# Antibody substitutions against a Bartonella Imm7 family immunity protein

The starting design is an antibody Fv that sits across helices and loops of an Imm7 family immunity protein from an unclassified Bartonella.

Target: MIEYQGWMTVSGHWLEECEEDFDYQAALKTIKAEFKNKFAHENVYHENNCFIKLDFFNGLLRITAIGCNNRKTNIFQNLFDFFTFTQSVAIGSYGIFSFYDDEPSGEYKYHIYKFIKGECIHDFDPLLSSFCSME

Starting design: VH: QVQLQQSGAELMNPGASVKISCKSTGYNFKLHAYEWVKQRPGHGLEWMGEIYHILGIANHNEKFKGKAIFTADASSNTAYMELSSLTSEDSAVYYCARRNNLGSNALDYWGQGTLVTVSA VL: DVLMTQTPLSLPVSLGDQASISCRSSQTLVNEFGFNLLEWYLQKPGQSPKLLIYKASNRLSGVPDRVSGSGSGTDFTLKISRVEAEDLGVYYCFQSLEFPKTFGGGTKLEIK

Predicted starting complex, target first:
């Protein structure tokens, strides 16, 4: 069982000078096309214990995702790949994608991926991982 | 251009171990998964497993669990497969292939293959 | 495991013939989003396999229009409308829905 949640704000660049030169409309078109290619829907998928949505928040496109799936399905990986695709198209995009995986034995298994300044950085959540292993 | 370059042919004794490398050249090594395929002489293709390094996921065909280990080194853009306790059944060509997570989600680039020969 | 059955095992043709290769899976290959996770690969003698078709019917860029994939669920077909010398080799179907991922047994397209 994998439990996951995430959000990403789509931004052309973290530097204002580079953001001004970014073709945000072309990026929106590309990102929306990939959403349809991955989820077979225009801007929201809400089936199979999976929710992912594109909407505008404060003038910028935002990805919102939450779900819980069996490890044998590719739905979880498809959501993560959409976040990485989006950052690859709009390098200034930033957000968090986190998941809990109950199958590995022993240790706390709450993972956090931070998207910032063109990087995707993995860490273990020291707060939630400790909680999830108790009881 | 995405290219996958595998390490050269290996002649091995029974019981030994071998580590096959698969070096990618091109952008975005971290964003893709790498899959391993076995082909014995005169036989078809057999999926061995995969590694999706950025998510820390490796999936094995149960047949190869304990036989093959998949790892990756993102700093060198290289995926690895280690085969242990070699027998004559392990004599084959081994391919690595990229699963394009940002496009087709299929094996769009393949290495040239690595021949492993285990002496009888 | 998902069993992938290809027919025929060998398909002798003359250049310019139409060729049709069948692939059947032991269970549906439709994923949660409604896509068929079925791929076709061609392996020429002495070469690595090359991707032709993904999601049952999508041609990879650079694959000629005479190569097409169709089918859904458990029954899939690869067609070549006019066989050329570059089409010769062994064709494999491949399911990527369920672990372990599995290939069909292969179909050798060869000259009569």
């Amino acid at each position: 069982m994998i439990e996951y949640q995430g959000w990403m704000t789509v931004s052309g660049h973290w530097l204002e000078e580079c953001e001004e030169d970014f073709d945000y409309q072309a990026a929106l078109k590309t990102i929306k096309a990939e959403f349809k290619n991955k989820f077979a829907h225009e801007n929201v998928y809400h089936e199979n214990n999976c929710f992912i949505k594109l909407d505008f928040f404060n003038g910028l496109l935002r990805i919102t995702a939450i779900g819980c799936n069996n490890r044998k399905t590719n739905i979880f990986q498809n959501l993560f790949d959409f976040f990485t695709f989006t950052q690859s198209v709009a390098i200034g995009s930033y957000g968090i994608f986190s998941f809990y995986d109950d199958e590995p034995s022993g240790e706390y298994k709450y993972h956090i991926y931070k998207f910032i300044k063109g990087e995707c950085i993995h860490d273990f959540d020291p707060l939630l991982s400790s909680f999830c292993s108790m009881e | 251009q995405v290219q996958l370059q595998q390490s050269g042919a290996e002649l091995m004794n029974p019981g030994a171990s071998v580590k096959i490398s698969c070096k990618s050249t091109g952008y975005n090594f971290k964003l893709h998964a790498y899959e391993w395929v076995k082909q014995r002489p005169g036989h078809g293709l057999e999926w061995m497993g995969e590694i999706y390094h950025i998510l820390g996921i490796a999936n094995h065909n149960e047949k190869f669990k304990g036989k093959a280990i998949f790892t990756a080194d993102a700093s060198s853009n290289t995926a690895y497969m280690e085969l242990s306790s070699l027998t004559s059944e392990d004599s084959a060509v081994y391919y690595c292939a990229r699963r394009n997570n940002l496009g087709s989600n299929a094996l769009d680039y393949w290495g040239q293959g690595t021949l492993v020969t285990v002496s009888a | 495991d998902v069993l992938m059955t290809q027919t025929p095992l060998s398909l002798p043709v003359s250049l310019g013939d139409q060729a049709s290769i069948s692939c059947r899976s032991s269970q549906t290959l439709v994923n949660e989003f409604g896509f068929n996770l079925l791929e076709w690969y061609l392996q020429k003698p002495g070469q690595s396999p090359k991707l032709l078709i993904y999601k049952a019917s999508n041609r990879l860029s650079g694959v000629p229009d005479r190569v097409s994939g169709s089918g859904s669920g458990t029954d899939f077909t690869l067609k070549i409308s006019r066989v050329e010398a570059e089409d010769l080799g062994v064709y494999y179907c491949f399911q990527s829905l369920e672990f372990p991922k599995t290939f069909g047994g292969g179909t050798k397209l060869e000259i009569k």

Numbering is sequential along each chain. Heavy-chain CDR-H2 covers target Phe76, Phe80 and Tyr113, CDR-H3 reaches Lys38, Gln77 and Phe85, and light-chain CDR-L1 lies against Phe39, Tyr45 and Ile75. All structures and binding effects here, however plausible, are computed rather than measured. Each design is compared with the parent sequence, the best so far.

## Heavy-chain isoleucine 57 to phenylalanine

Ile57 grazes target Phe76 and Gln77. Predicted affinity is essentially unchanged, so the parent sequence stays. The ring packs against target Ile2, Arg71 and Phe76, with no evident benefit.

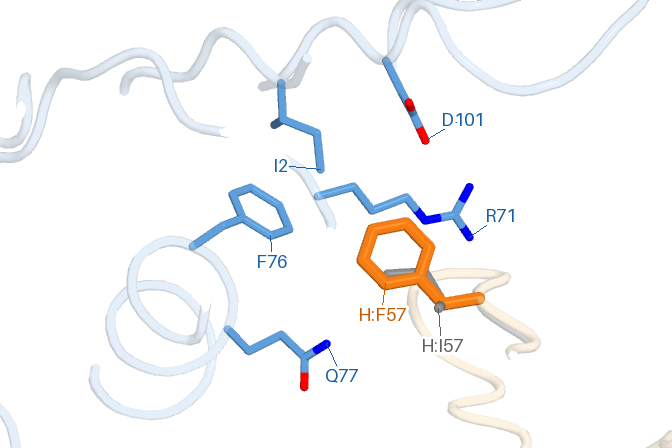
Heavy-chain isoleucine 57 to phenylalanine near target Ile2, Arg71 and Phe76, with the old side chain gray, the new orange and target residues blue. Here and below, any dashes link polar atoms that lie close in one sampled model; a bond that most other predictions lack is treated as absent in the text.

## Heavy-chain arginine 99 to isoleucine and light-chain phenylalanine 33 to lysine

Arg99 hydrogen-bonds to target Gln77, and Phe33 rests on target Phe39, Tyr45, Ile75 and Asn78. Predicted binding is far weaker, and no reliable pose emerges. Losing the hydrogen bond or putting charge into a hydrophobic patch could be responsible.

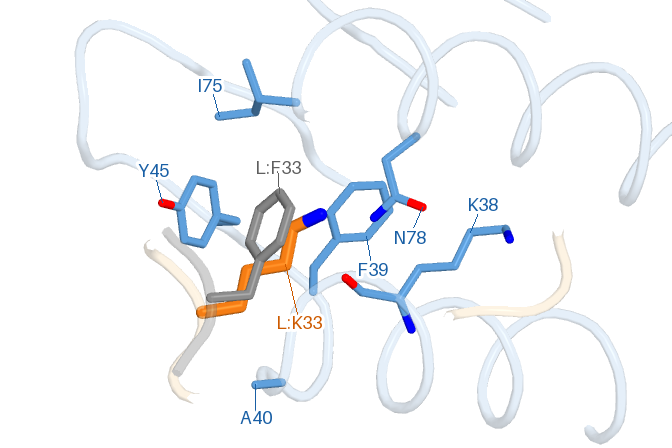
Light-chain phenylalanine 33 to lysine, overlaid on the parent pose, near target Phe39, Tyr45 and Ile75.

## Heavy-chain tyrosine 52 to serine

Tyr52 packs against target Gln77 and Asp81 and hydrogen-bonds to the latter. This design is predicted to bind much worse, and its placement is uncertain. Serine keeps a hydroxyl but probably lacks the ring's reach and packing surface.

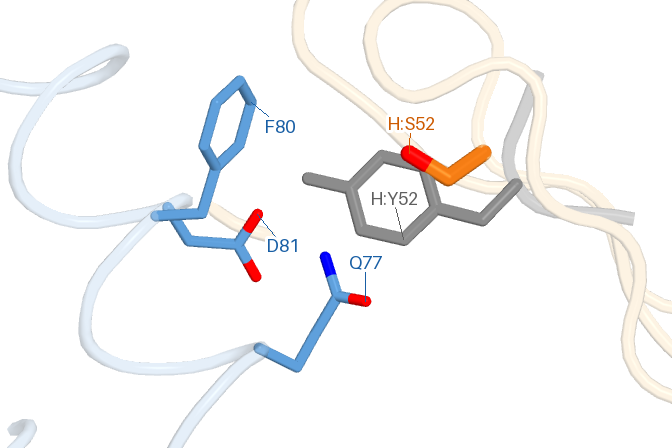
Heavy-chain tyrosine 52 to serine beside target Gln77, Phe80 and Asp81.

## Heavy-chain tyrosine 52 to aspartate and leucine 55 to valine

Tyr52 engages target Gln77 and Asp81, while Leu55 nestles among target Phe76, Phe80 and Tyr113. The pair is predicted to destabilize the complex greatly, leaving no dependable pose. Aspartate may repel Asp81, and valine may fall short of the rings.

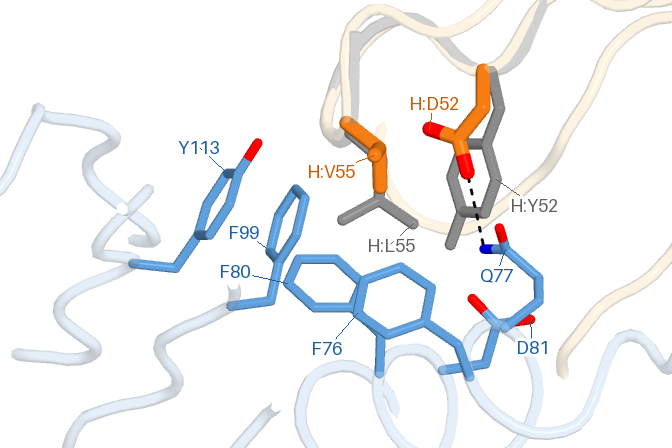
Heavy-chain tyrosine 52 to aspartate and leucine 55 to valine near target Phe76, Phe80 and Asp81.

## Heavy-chain glycine 56 to leucine

Gly56 only brushes target Tyr113. Predicted binding holds about level, and glycine stays. Leucine reaches target His122 while heavy-chain Tyr52 loses its packing on target Gln77, perhaps an even trade.

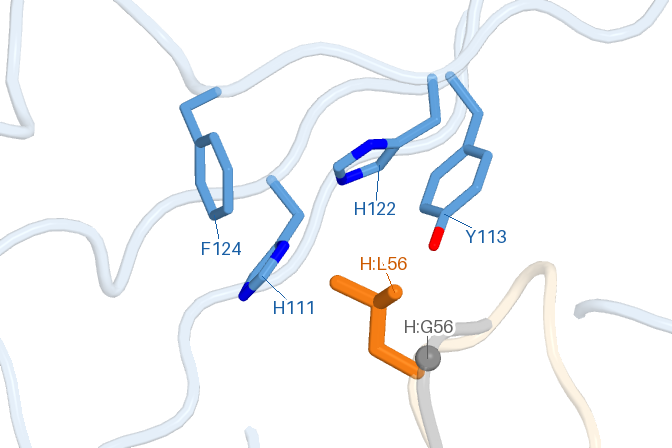
Heavy-chain glycine 56 to leucine near target Tyr113 and His122.

## Heavy-chain tyrosine 52 to lysine and light-chain phenylalanine 35 to tyrosine

Tyr52 bonds to target Asp81, and Phe35 lies against target Asn37 and Ala40. Predicted affinity falls sharply, with no convincing pose. Lysine could in principle pair with Asp81, but losing the ring may matter more; the added hydroxyl's effect cannot be separated.

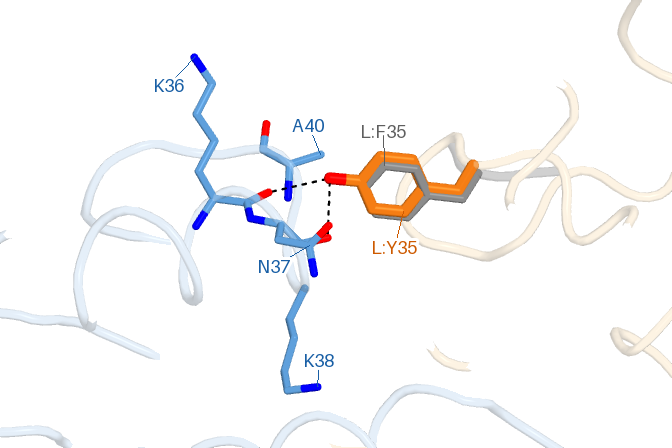
Light-chain phenylalanine 35 to tyrosine beside target Asn37 and Ala40.

## Heavy-chain leucine 55 to alanine

Leu55 touches target Phe76, Phe80 and Tyr113. The design is expected to be a far weaker binder and cannot be placed with confidence. A methyl group probably leaves this aromatic cluster unfilled.

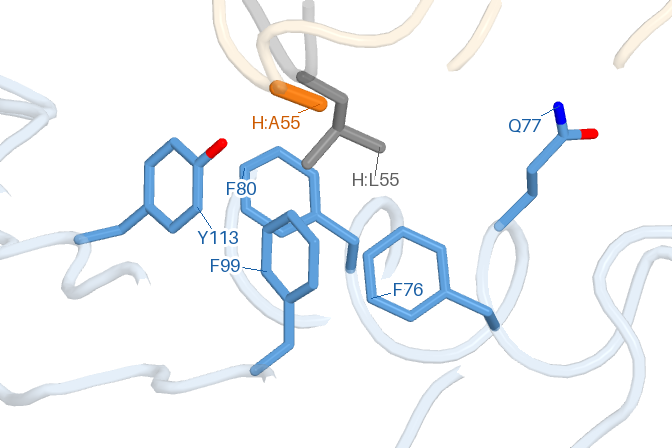
Heavy-chain leucine 55 to alanine among target Phe76, Phe80 and Tyr113.

## Light-chain leucine 37 to asparagine

Leu37 makes only glancing contact with target Asn74. Predicted binding is weaker. Asparagine makes the same marginal contact, so the interface does not explain the loss.

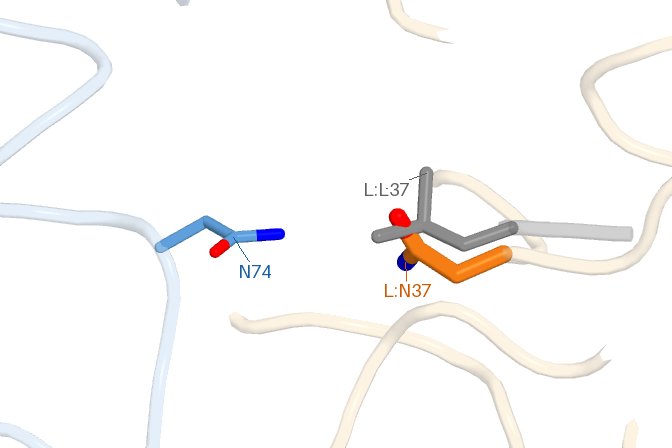
Light-chain leucine 37 to asparagine near target Asn74.

## Heavy-chain tyrosine 52 to phenylalanine and arginine 99 to glycine

Tyr52 and Arg99 hydrogen-bond to target Asp81 and Gln77, respectively. Predicted affinity falls. Phe52 packs on target Phe80, Gly99 makes no lasting contact, and heavy-chain Leu102 loses target Phe85. Both hydrogen bonds are gone, but the loss is milder than with other position 52 substitutions, suggesting that the ring itself helps.

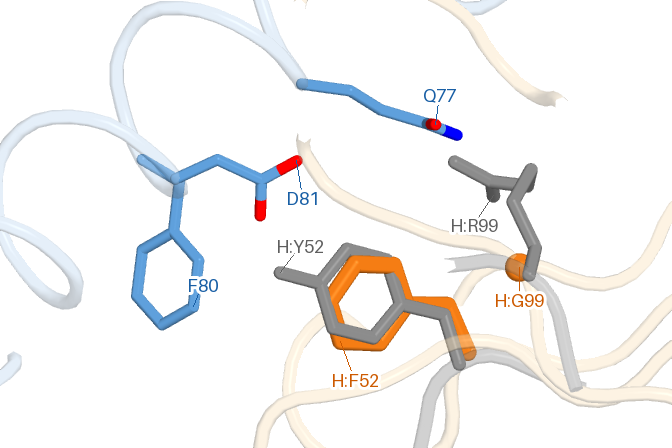
Heavy-chain tyrosine 52 to phenylalanine and arginine 99 to glycine near target Gln77, Phe80 and Asp81.

## Heavy-chain leucine 31 to aspartate and light-chain phenylalanine 33 to alanine

Leu31 leans on target Thr84, and Phe33 covers target Phe39, Tyr45, Ile75 and Asn78. Together the substitutions are predicted to destabilize the complex severely. Asp31 finds no steady partner and Ala33 retains only Phe39, so lost packing at either site may contribute.

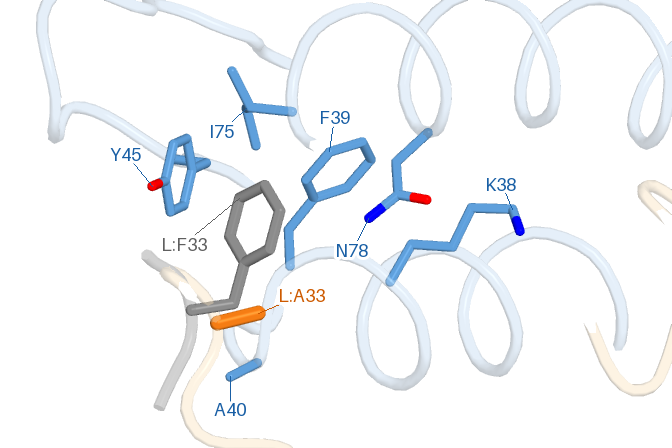
Light-chain phenylalanine 33 to alanine near target Phe39, Tyr45, Ile75 and Asn78.

## Light-chain glutamate 32 to lysine

Glu32 makes backbone hydrogen bonds with target Tyr45 and Asn48 and packs on Thr73. Predicted binding is much weaker. Lysine rests against target Asn48 and Ile75 without those bonds, and its positive charge may suit this site poorly.

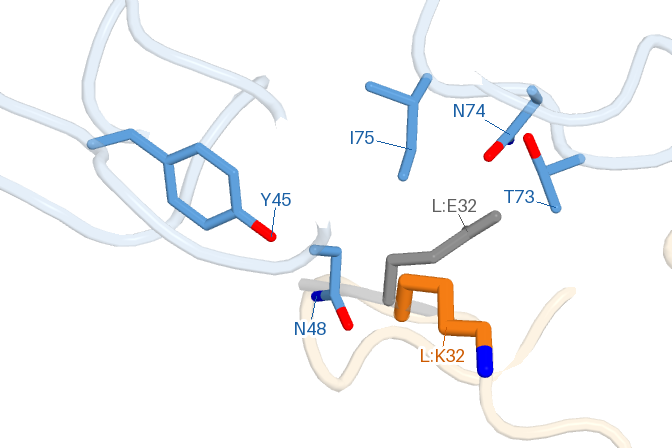
Light-chain glutamate 32 to lysine near target Tyr45, Asn48 and Ile75.

## Light-chain lysine 55 to asparagine

Lys55, in CDR-L2, hydrogen-bonds to target Asn37, including its backbone. Predicted affinity rises, and this design becomes the parent sequence. Asn55 has no steady target contact, but heavy-chain Leu55 gains target Gln77, heavy-chain Ile57 packs on target Phe76, and the heavy-chain Gly103 backbone bonds to target Glu34. Releasing Asn37 may let the antibody settle more favorably.

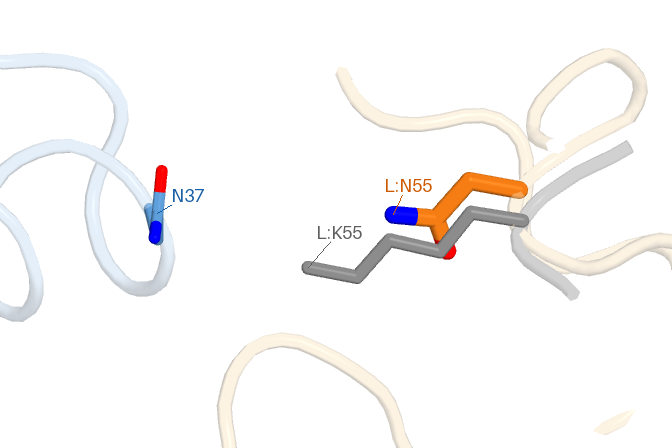
Light-chain lysine 55 to asparagine beside target Asn37.

## Heavy-chain leucine 102 to phenylalanine

Leu102 packs against target Phe85. The design is predicted to bind worse than the new parent sequence. The ring keeps the same partner, leaving the loss unexplained by contacts.

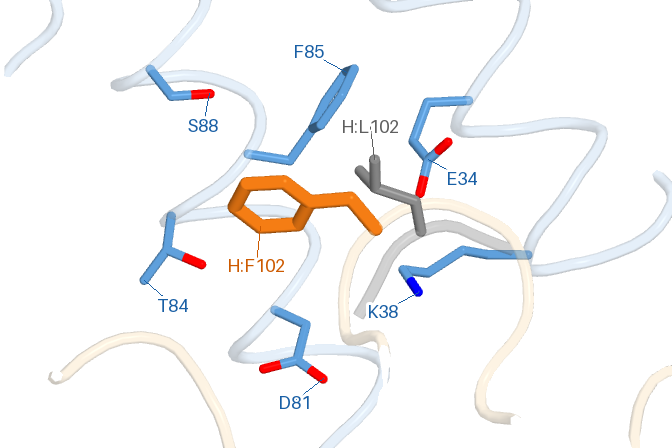
Heavy-chain leucine 102 to phenylalanine near target Thr84 and Phe85.

## Heavy-chain isoleucine 54 to leucine and light-chain glutamate 32 to methionine

Ile54 touches target Phe80 and Cys120 and makes a backbone hydrogen bond with Tyr113. Glu32 now makes one with target Tyr45 and packs on Asn48 and Ile75. The pair is predicted to stabilize the complex, and both carry into the parent sequence.

Each backbone bond survives. Leu54 trades Cys120 for packing on Tyr113, while Met32 adds packing on target Tyr45 and Cys50. An uncharged, flexible side chain plausibly suits that partly hydrophobic surface, though neither substitution can be credited alone.

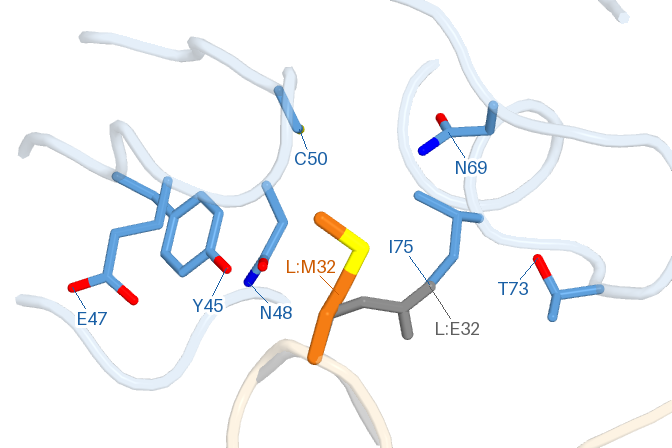
Light-chain glutamate 32 to methionine among target Tyr45, Asn48, Cys50 and Ile75.

## Heavy-chain isoleucine 57 to aspartate and light-chain phenylalanine 99 to valine

Ile57 rests on target Phe76. Phe99, in CDR-L3, packs against target Lys72 and Thr73 and shares a backbone hydrogen bond with Lys72. Predicted affinity falls steeply, and the pose becomes unreliable. Charge beside Phe76, reduced cover of the target loop, or both may be responsible.

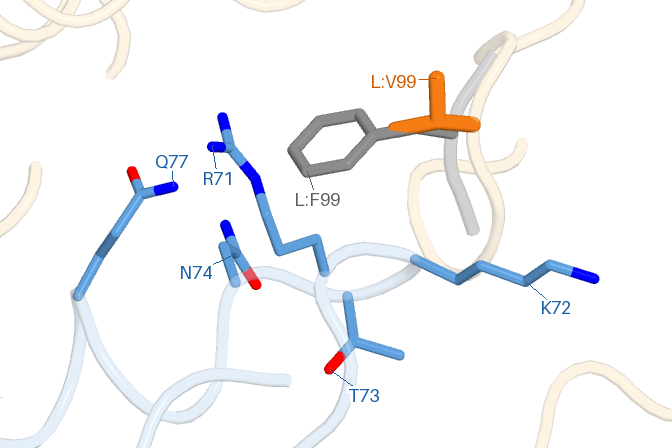
Light-chain phenylalanine 99 to valine, overlaid on the parent pose, near target Lys72 and Thr73.

## Heavy-chain glycine 103 to alanine and light-chain phenylalanine 33 to valine

The Gly103 backbone bonds to target Glu34, and Phe33 contacts target Phe39, Tyr45 and Ile75. A much weaker binder is expected. Ala103 merely skims Glu34, and Val33 loses Ile75.

Light-chain Met32 gains a backbone bond with target Asn48, and light-chain Phe35 reaches target Lys38. However, packing is lost between Met32 and target Tyr45, heavy-chain Ile57 and target Phe76, and light-chain Phe99 and target Thr73. Either substitution may unsettle the wider fit.

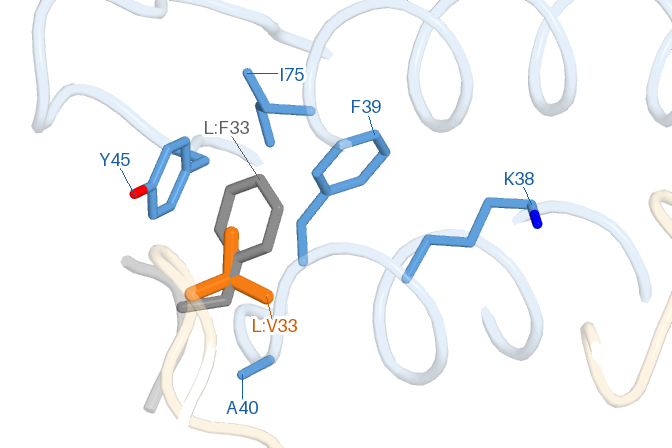
Light-chain phenylalanine 33 to valine near target Phe39, Tyr45 and Ile75.

## The resulting design and what the target favors

The best design combines heavy-chain isoleucine 54 to leucine with light-chain glutamate 32 to methionine and lysine 55 to asparagine. Its predicted binding is far stronger than the starting design's, with a confidently modelled interface.

Final design: VH: QVQLQQSGAELMNPGASVKISCKSTGYNFKLHAYEWVKQRPGHGLEWMGEIYHLLGIANHNEKFKGKAIFTADASSNTAYMELSSLTSEDSAVYYCARRNNLGSNALDYWGQGTLVTVSA VL: DVLMTQTPLSLPVSLGDQASISCRSSQTLVNMFGFNLLEWYLQKPGQSPKLLIYNASNRLSGVPDRVSGSGSGTDFTLKISRVEAEDLGVYYCFQSLEFPKTFGGGTKLEIK

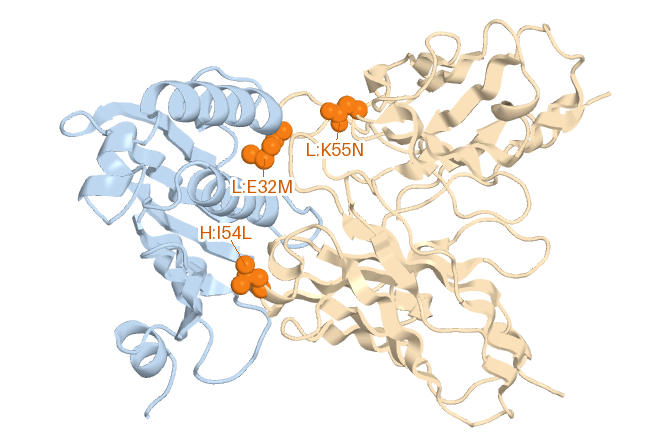
The final complex, with the target pale blue, the antibody pale orange and side chains that differ from the start as orange spheres.

On the heavy chain, the predictions favor tyrosine at 52, offering a ring and a hydrogen bond to target Asp81, and leucines at 54 and 55 against the target's aromatic cluster. Shrinking 52 or 55 is strongly disfavored, leucine beats phenylalanine at 102, and extra bulk at 56 or 57 brings no gain.

On the light chain, they favor methionine at 32 near target Tyr45 and Cys50, leucine at 37, and asparagine over lysine at 55, even at the cost of hydrogen bonds. Lysine at 32 is best avoided.

Evidence from paired substitutions alone also favors keeping light-chain Phe33 on the target's Phe39, Tyr45 and Ile75 patch, light-chain Phe99 on its Lys72 loop, and heavy-chain Arg99 and Gly103 bonded to target Gln77 and Glu34. Overall, the predictions favor well-filled hydrophobic patches with their neighboring hydrogen bonds intact, and disfavor small or charged replacements there.